Scientist: The target is a putative RNA binding domain protein from a viral metagenome: MPEKKVIPMFEVASSNIKAIGYHPGSLTLRIQFKAGGTYDYVGVAPAIFSAVMNSDSQGRFFFTKIKGKYECTKREDL

The starting binder is this nanobody: QVQLQESGGGLVQAGGSLRLSCAASGSVVSRYPVTWYRQAPGKQREWVATMLPSGRTVYASSVEGRFTLSRDNAKNTVYLQMNSLKPEDTAVYYCNLDDGYYQYWGQGTQVTVSS

The predicted pose of the binder on its target:
Amino acid sequence: MPEKKVIPMFEVASSNIKAIGYHPGSLTLRIQFKAGGTYDYVGVAPAIFSAVMNSDSQGRFFFTKIKGKYECTKREDL
Amino acid sequence: QVQLQESGGGLVQAGGSLRLSCAASGSVVSRYPVTWYRQAPGKQREWVATMLPSGRTVYASSVEGRFTLSRDNAKNTVYLQMNSLKPEDTAVYYCNLDDGYYQYWGQGTQVTVSS
Repeated sequence: MPEKKVIPMFEVASSNIKAIGYHPGSLTLRIQFKAGGTYDYVGVAPAIFSAVMNSDSQGRFFFTKIKGKYECTKREDL
Repeated sequence: QVQLQESGGGLVQAGGSLRLSCAASGSVVSRYPVTWYRQAPGKQREWVATMLPSGRTVYASSVEGRFTLSRDNAKNTVYLQMNSLKPEDTAVYYCNLDDGYYQYWGQGTQVTVSS
């Protein structure tokens, strides 16, 4: 039986990002933006997830270290 | 429904090599991430390595440099070449395919590395 993928989401203090989640088994970083879009970034190593969550600014970390550097899929169902 | 079947496990001496195969029932291994996990008795399932649709590969630090992923799209198969095997690599190895909504699992293949 296929297993429904569940990614726990954690709210962050950011002007642009509402919540961030990570599924280590699929290397999926999920970012929910305050504008309403939710995006999956694939191939993100656990160390990158730890770094974004521990950064002083999740928004700045996203734009400088994540955006454009990983394969990305918009989640229309979220 | 995607079906996955692992093969290639077995008993090997430390320092030896094995190649695992994960065969899929459709043209899916070039479309979705395919991941190897392993689980040793009494331990949590551990991520090992992932093949992305683009063909890029990512490895856990414990296996990087020793394990190599490859893919044959015509056969819908992902391979895990395991070199320089250690007793701590002993586990059941599971193949996983993630279509963004569901994860599909194989039944697993046992790898046993003797000292």

How does it sit on the target?

Colleague: It has no reliably predicted position. All structures and outcomes here are computed, with no measurements behind them. Residues are numbered sequentially along each chain, not by an antibody scheme.

Scientist: Take Asp98→Arg in the binder's CDR3, where the aspartate has no dependable contacts. What's the predicted effect on binding?

Colleague: Negative. The mutant has no settled pose either, so contacts can't explain why. The start remains the running best.

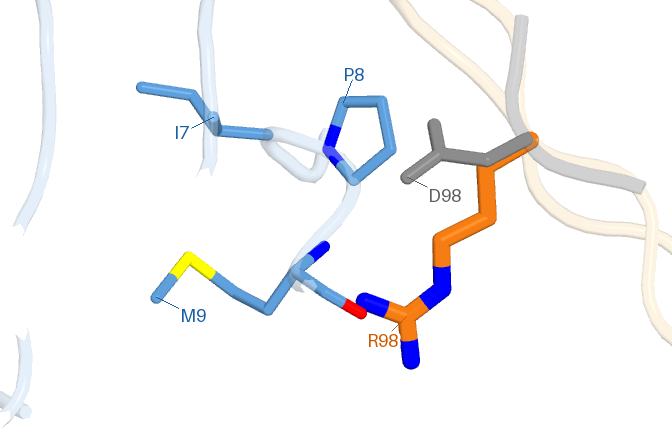
Asp98→Arg near target Ile7, Pro8 and Met9, with the old binder laid onto the new pose, the old side chain gray, the new one orange and target residues blue. Here and below, any dashes link polar atoms that lie close in one sampled model; the text follows the consensus of the predictions, so the two can differ.

Scientist: Binder Val58, in CDR2, also has no assignable partners. Is it true that Val58→Tyr is predicted to bind more poorly than the running best?

Colleague: Yes, so valine stays. The tyrosine mutant can't be placed with confidence, which leaves the cause open.

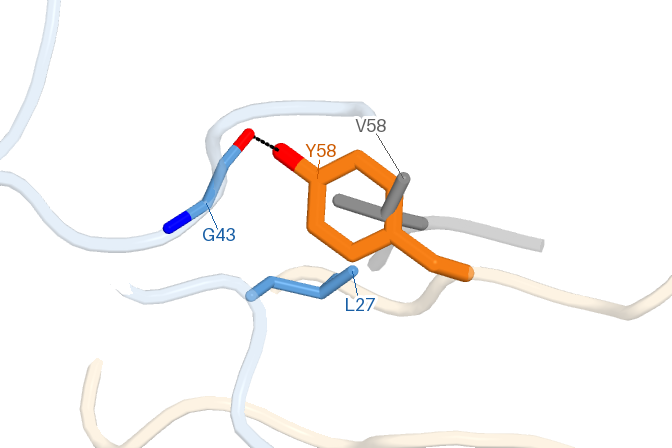
Val58→Tyr with target Leu27 and Gly43.

Scientist: The contacts of binder Gln103, in CDR3, are equally uncertain. True or false: Gln103→Asp would favor binding.

Colleague: False; it is predicted to disfavor binding. Again, there is no trustworthy pose to interpret.

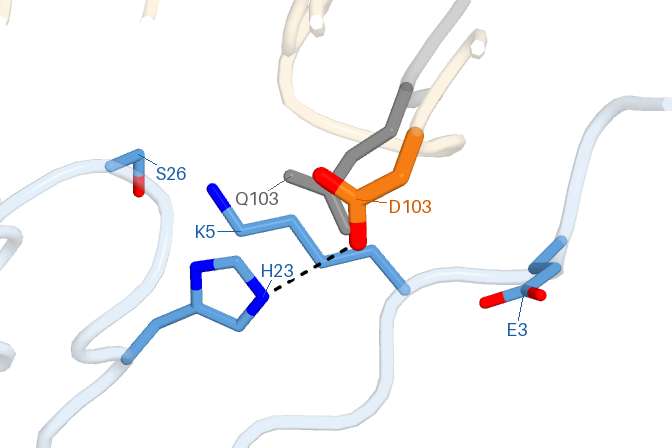
Gln103→Asp with target Glu3, Lys5, His23 and Ser26.

Scientist: At that same glutamine, does Gln103→Leu improve recognition of the target?

Colleague: Yes, predicted recognition improves, and this becomes the running best. A defined pose appears, with Leu103 resting against target Glu3 and His23 and forming a backbone-to-backbone hydrogen bond with Glu3. Leucine probably covers their nonpolar portions better than glutamine or aspartate, and aspartate might also repel Glu3.

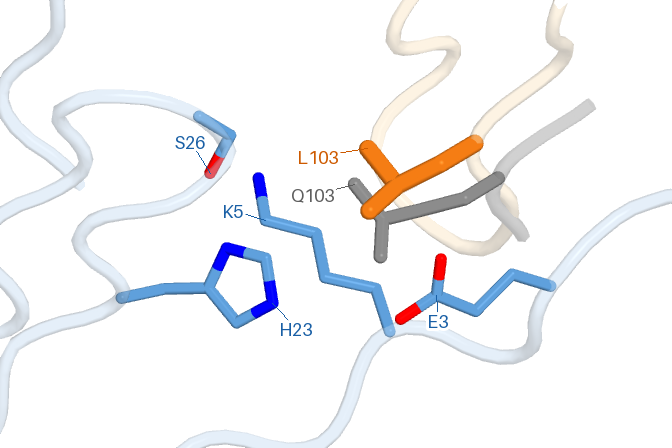
Gln103→Leu with target Glu3, Lys5, His23 and Ser26.

Scientist: Binder Pro33, in CDR1, has no consistent contact. What's the effect of Pro33→Trp?

Colleague: Neutral in the prediction, so proline stays. The tryptophan reaches target Asp40, Val42, Cys72 and Thr73, and the pose shifts. Binder Tyr37 moves from target Gly25 to Ser26, binder Trp47 meets target Gly43, and binder Arg56 forms a salt bridge with target Glu71, but binder Leu52 leaves target Val42. Gains and losses may cancel.

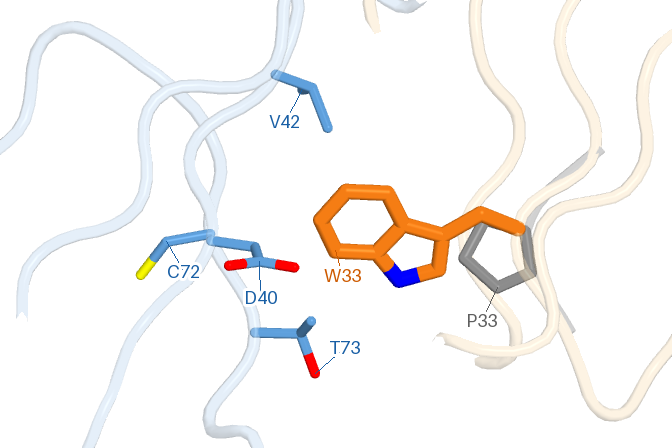
Pro33→Trp with target Asp40, Val42, Cys72 and Thr73, the old binder overlaid on the new pose.

Scientist: In CDR3, Tyr101 pairs its backbone with that of target Lys5 and lies against target Arg75 and Asp77. Would you expect Tyr101→Phe to bind more poorly?

Colleague: No, predicted binding is comparable, and the edit isn't kept. Phenylalanine retains the backbone bond and the Asp77 contact but loses Arg75, suggesting that the hydroxyl matters little here.

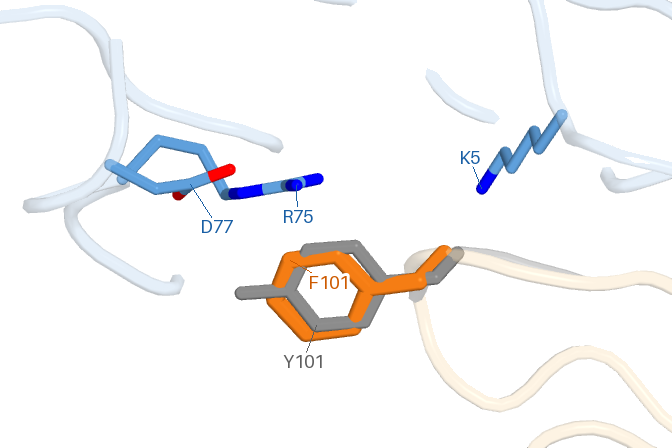
Tyr101→Phe with target Lys5, Arg75 and Asp77.

Scientist: Ser54, in CDR2, hydrogen-bonds to target Glu71 through its backbone and side chain. True or false: Ser54→Asp would favor binding.

Colleague: False; modelled binding is about unchanged, so serine stays. Aspartate makes no lasting contact, perhaps because Glu71 shares its charge. Those hydrogen bonds seem dispensable.

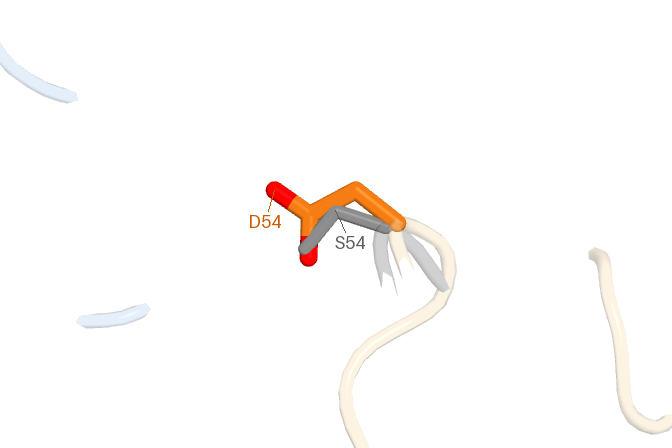
Ser54→Asp, with the old binder overlaid on the new pose and no target residue near enough to draw.

Scientist: Binder Leu103 has its backbone bond to target Glu3 and touches both Glu3 and His23. Does Leu103→His improve recognition?

Colleague: No, predicted recognition worsens greatly, and the binder loses its defined pose. Histidine is more polar and rigid, which fits the idea that this site prefers an aliphatic side chain.

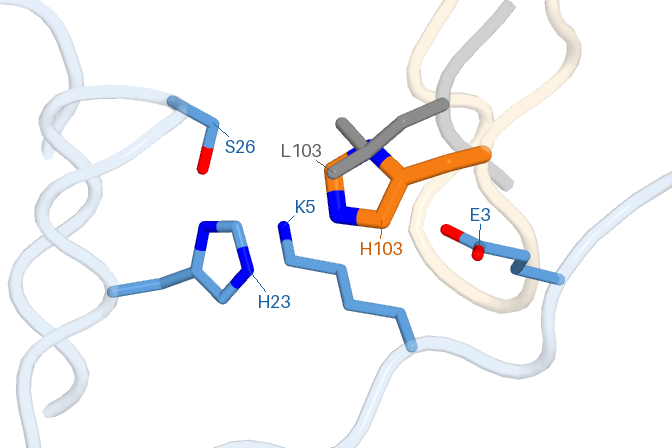
Leu103→His with target Glu3, Lys5, His23 and Ser26.

Scientist: Arg56, in CDR2, only grazes target Val42, Lys69 and Tyr70. What is Arg56→Lys predicted to do?

Colleague: Little. Lysine just brushes Lys69, while binder Val58 gains contact with target Leu27. Swapping positive side chains at the rim plausibly changes little, and arginine stays.

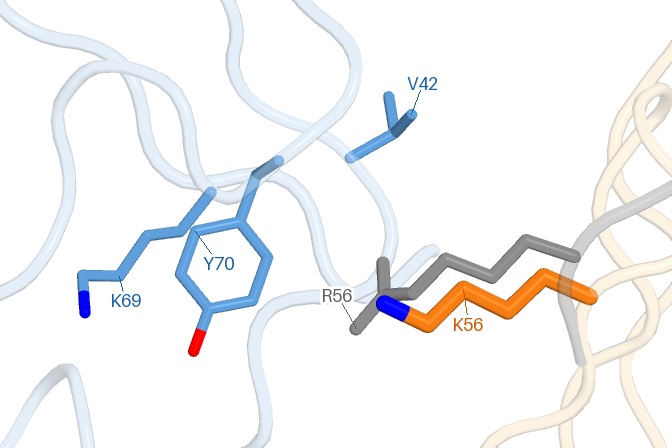
Arg56→Lys with target Val42, Lys69 and Tyr70.

Scientist: Tyr102, in CDR3, leans on target Pro2 and Lys4. Is it true that Tyr102→Phe binds more poorly than the running best?

Colleague: No, computed binding is comparable, and tyrosine stays. Phenylalanine keeps both contacts and adds target Glu3, so this hydroxyl also looks unnecessary.

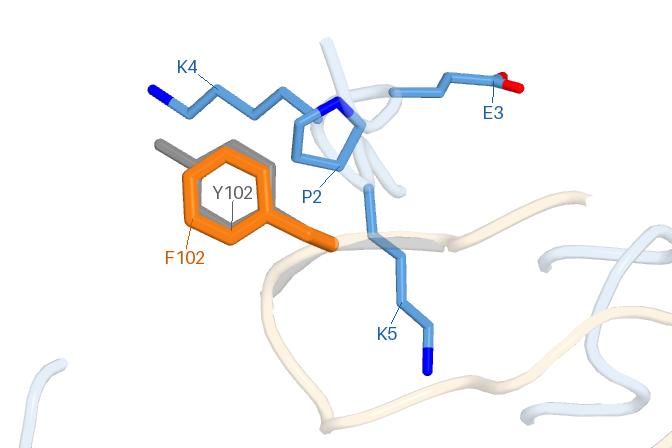
Tyr102→Phe with target Pro2, Glu3, Lys4 and Lys5.

Scientist: Asp99, in CDR3, has no regular partner on the target. True or false: Asp99→Thr would favor binding.

Colleague: True, as predicted, and it joins Leu103 in the running best. Threonine only skims target Arg75 and Asp77, but the pose shifts. Binder Tyr37 trades target Gly25 for Ser26, binder Arg45 hydrogen-bonds to the Gly25 backbone, and binder Trp47 meets target Gly43, while binder Leu52 leaves target Val42. Removing a negative charge near Asp77 may let the framework settle more favorably.

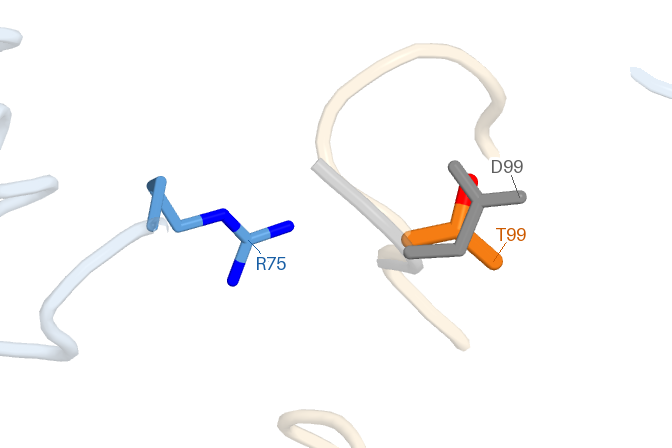
Asp99→Thr with target Arg75, the old binder overlaid on the new pose.

Scientist: Binder Leu103 now sits against target Glu3, Lys5 and Ser26, still with its backbone bond. Does Leu103→Ile improve recognition?

Colleague: No, modelled recognition worsens. Isoleucine keeps the bond and the Glu3 and Lys5 contacts, but touches target His23 instead of Ser26. Being nonpolar apparently isn't enough, and branching next to the backbone may fit less well.

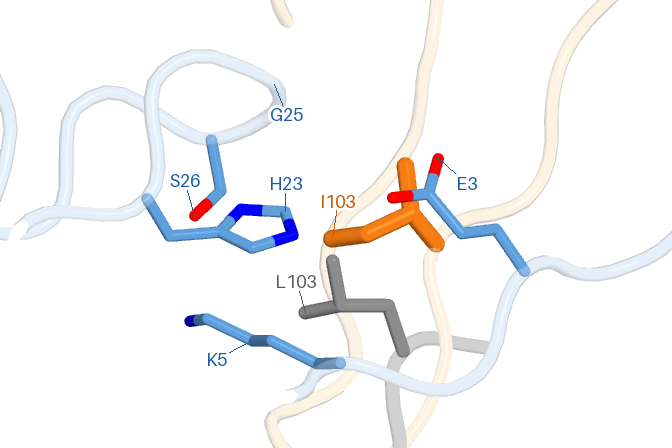
Leu103→Ile with target Glu3, Lys5, His23, Gly25 and Ser26.

Scientist: With Thr99 in the binder, its Pro33 touches target Thr73. What's the effect of Pro33→Trp on this background?

Colleague: Strongly positive in the prediction, making this the running best. Tryptophan spreads over target Thr28, Asp40, Tyr41, Val42, Thr73 and Arg75, and hydrogen-bonds to Thr73. Binder Trp47 gains target Val42, and binder Leu52 gains target Cys72. Binder Asp98 is no longer close to the like-charged target Asp40, although binder Tyr37 and Arg45 lose hydrogen bonds to the target's backbone.

A broad ring probably suits this surface, which is made mostly of strands. Since the same edit is neutral with Asp99, its benefit appears to depend on Asp99→Thr, perhaps through the altered pose.

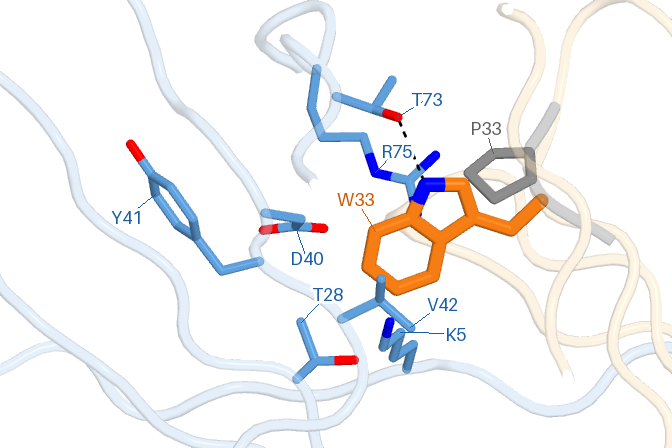
Pro33→Trp with target Thr28, Asp40, Tyr41, Val42, Thr73 and Arg75.

Scientist: Binder Val58 now nestles against target Val42 and Glu71. Would you say Val58→Ile binds more poorly?

Colleague: Yes, predicted binding is far poorer. Isoleucine keeps Glu71 but loses Val42, as does binder Trp47. The extra methylene may crowd a snug junction, so valine stays.

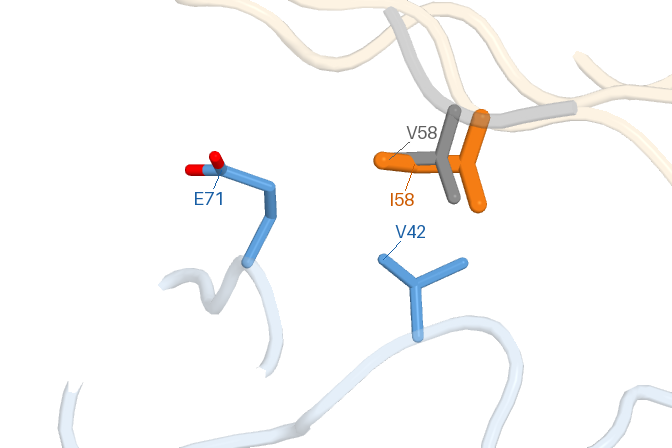
Val58→Ile with target Val42 and Glu71.

Scientist: Leu52, in CDR2, covers target Glu71 and Cys72. True or false: Leu52→Asn would favor binding.

Colleague: False; it is expected to disfavor binding heavily. Asparagine finds no stable contact, and binder Trp33 loses target Thr28, Asp40 and Tyr41. Binder Tyr37 and Arg45 regain hydrogen bonds to the backbone at target Ser26 and Gly25, without making up the loss. Leucine probably helps hold the tryptophan in place.

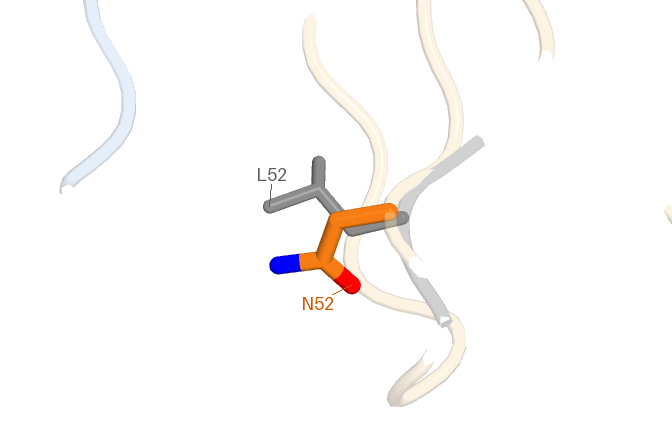
Leu52→Asn, with the old binder overlaid on the new pose and no target residue near enough to draw.

Scientist: Binder Tyr102 still rests on target Pro2 and Lys4. Does Tyr102→Ile improve recognition?

Colleague: No; predicted recognition is essentially unaffected, and tyrosine stays. Isoleucine makes only glancing contact with target Pro2, Glu3 and Lys5, so even the ring seems optional.

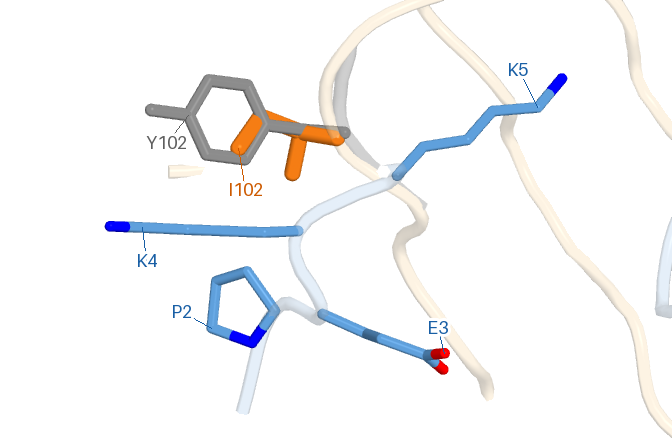
Tyr102→Ile with target Pro2, Glu3, Lys4 and Lys5.

Scientist: Which design is best overall?

Colleague: The one carrying Gln103→Leu, Asp99→Thr and Pro33→Trp. It has a confidently modelled interface and far better predicted binding than the start: QVQLQESGGGLVQAGGSLRLSCAASGSVVSRYWVTWYRQAPGKQREWVATMLPSGRTVYASSVEGRFTLSRDNAKNTVYLQMNSLKPEDTAVYYCNLDTGYYLYWGQGTQVTVSS

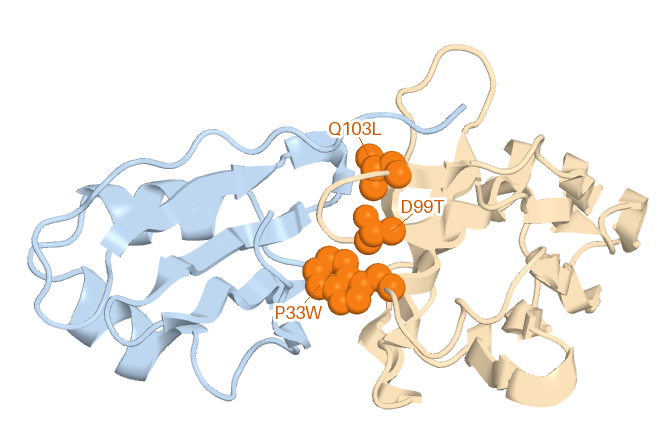
The final complex, with the target pale blue, the binder pale orange and the side chains that differ from the start as orange spheres.

Scientist: What does this target want from a binder?

Colleague: The predictions favor close nonpolar packing around target Val42 and Thr73. On the binder, that means tryptophan at 33, supported by Trp47, leucine at 52 and the compact valine at 58, with threonine rather than aspartate at 99.

They also favor CDR3 running along the target's N-terminal segment, with binder Tyr101 and Leu103 pairing backbones with target Lys5 and Glu3. Leucine is the best side chain tried at 103. Binder Asp98 forms salt bridges with target Lys5 and Arg75 in the final pose, which suggests keeping it acidic.

Binder positions 54, 56, 101 and 102 tolerate the edits tried. The predictions argue against reversing the charge at 98, enlarging 58, placing polar side chains at 52 or 103, or treating isoleucine as interchangeable with Leu103.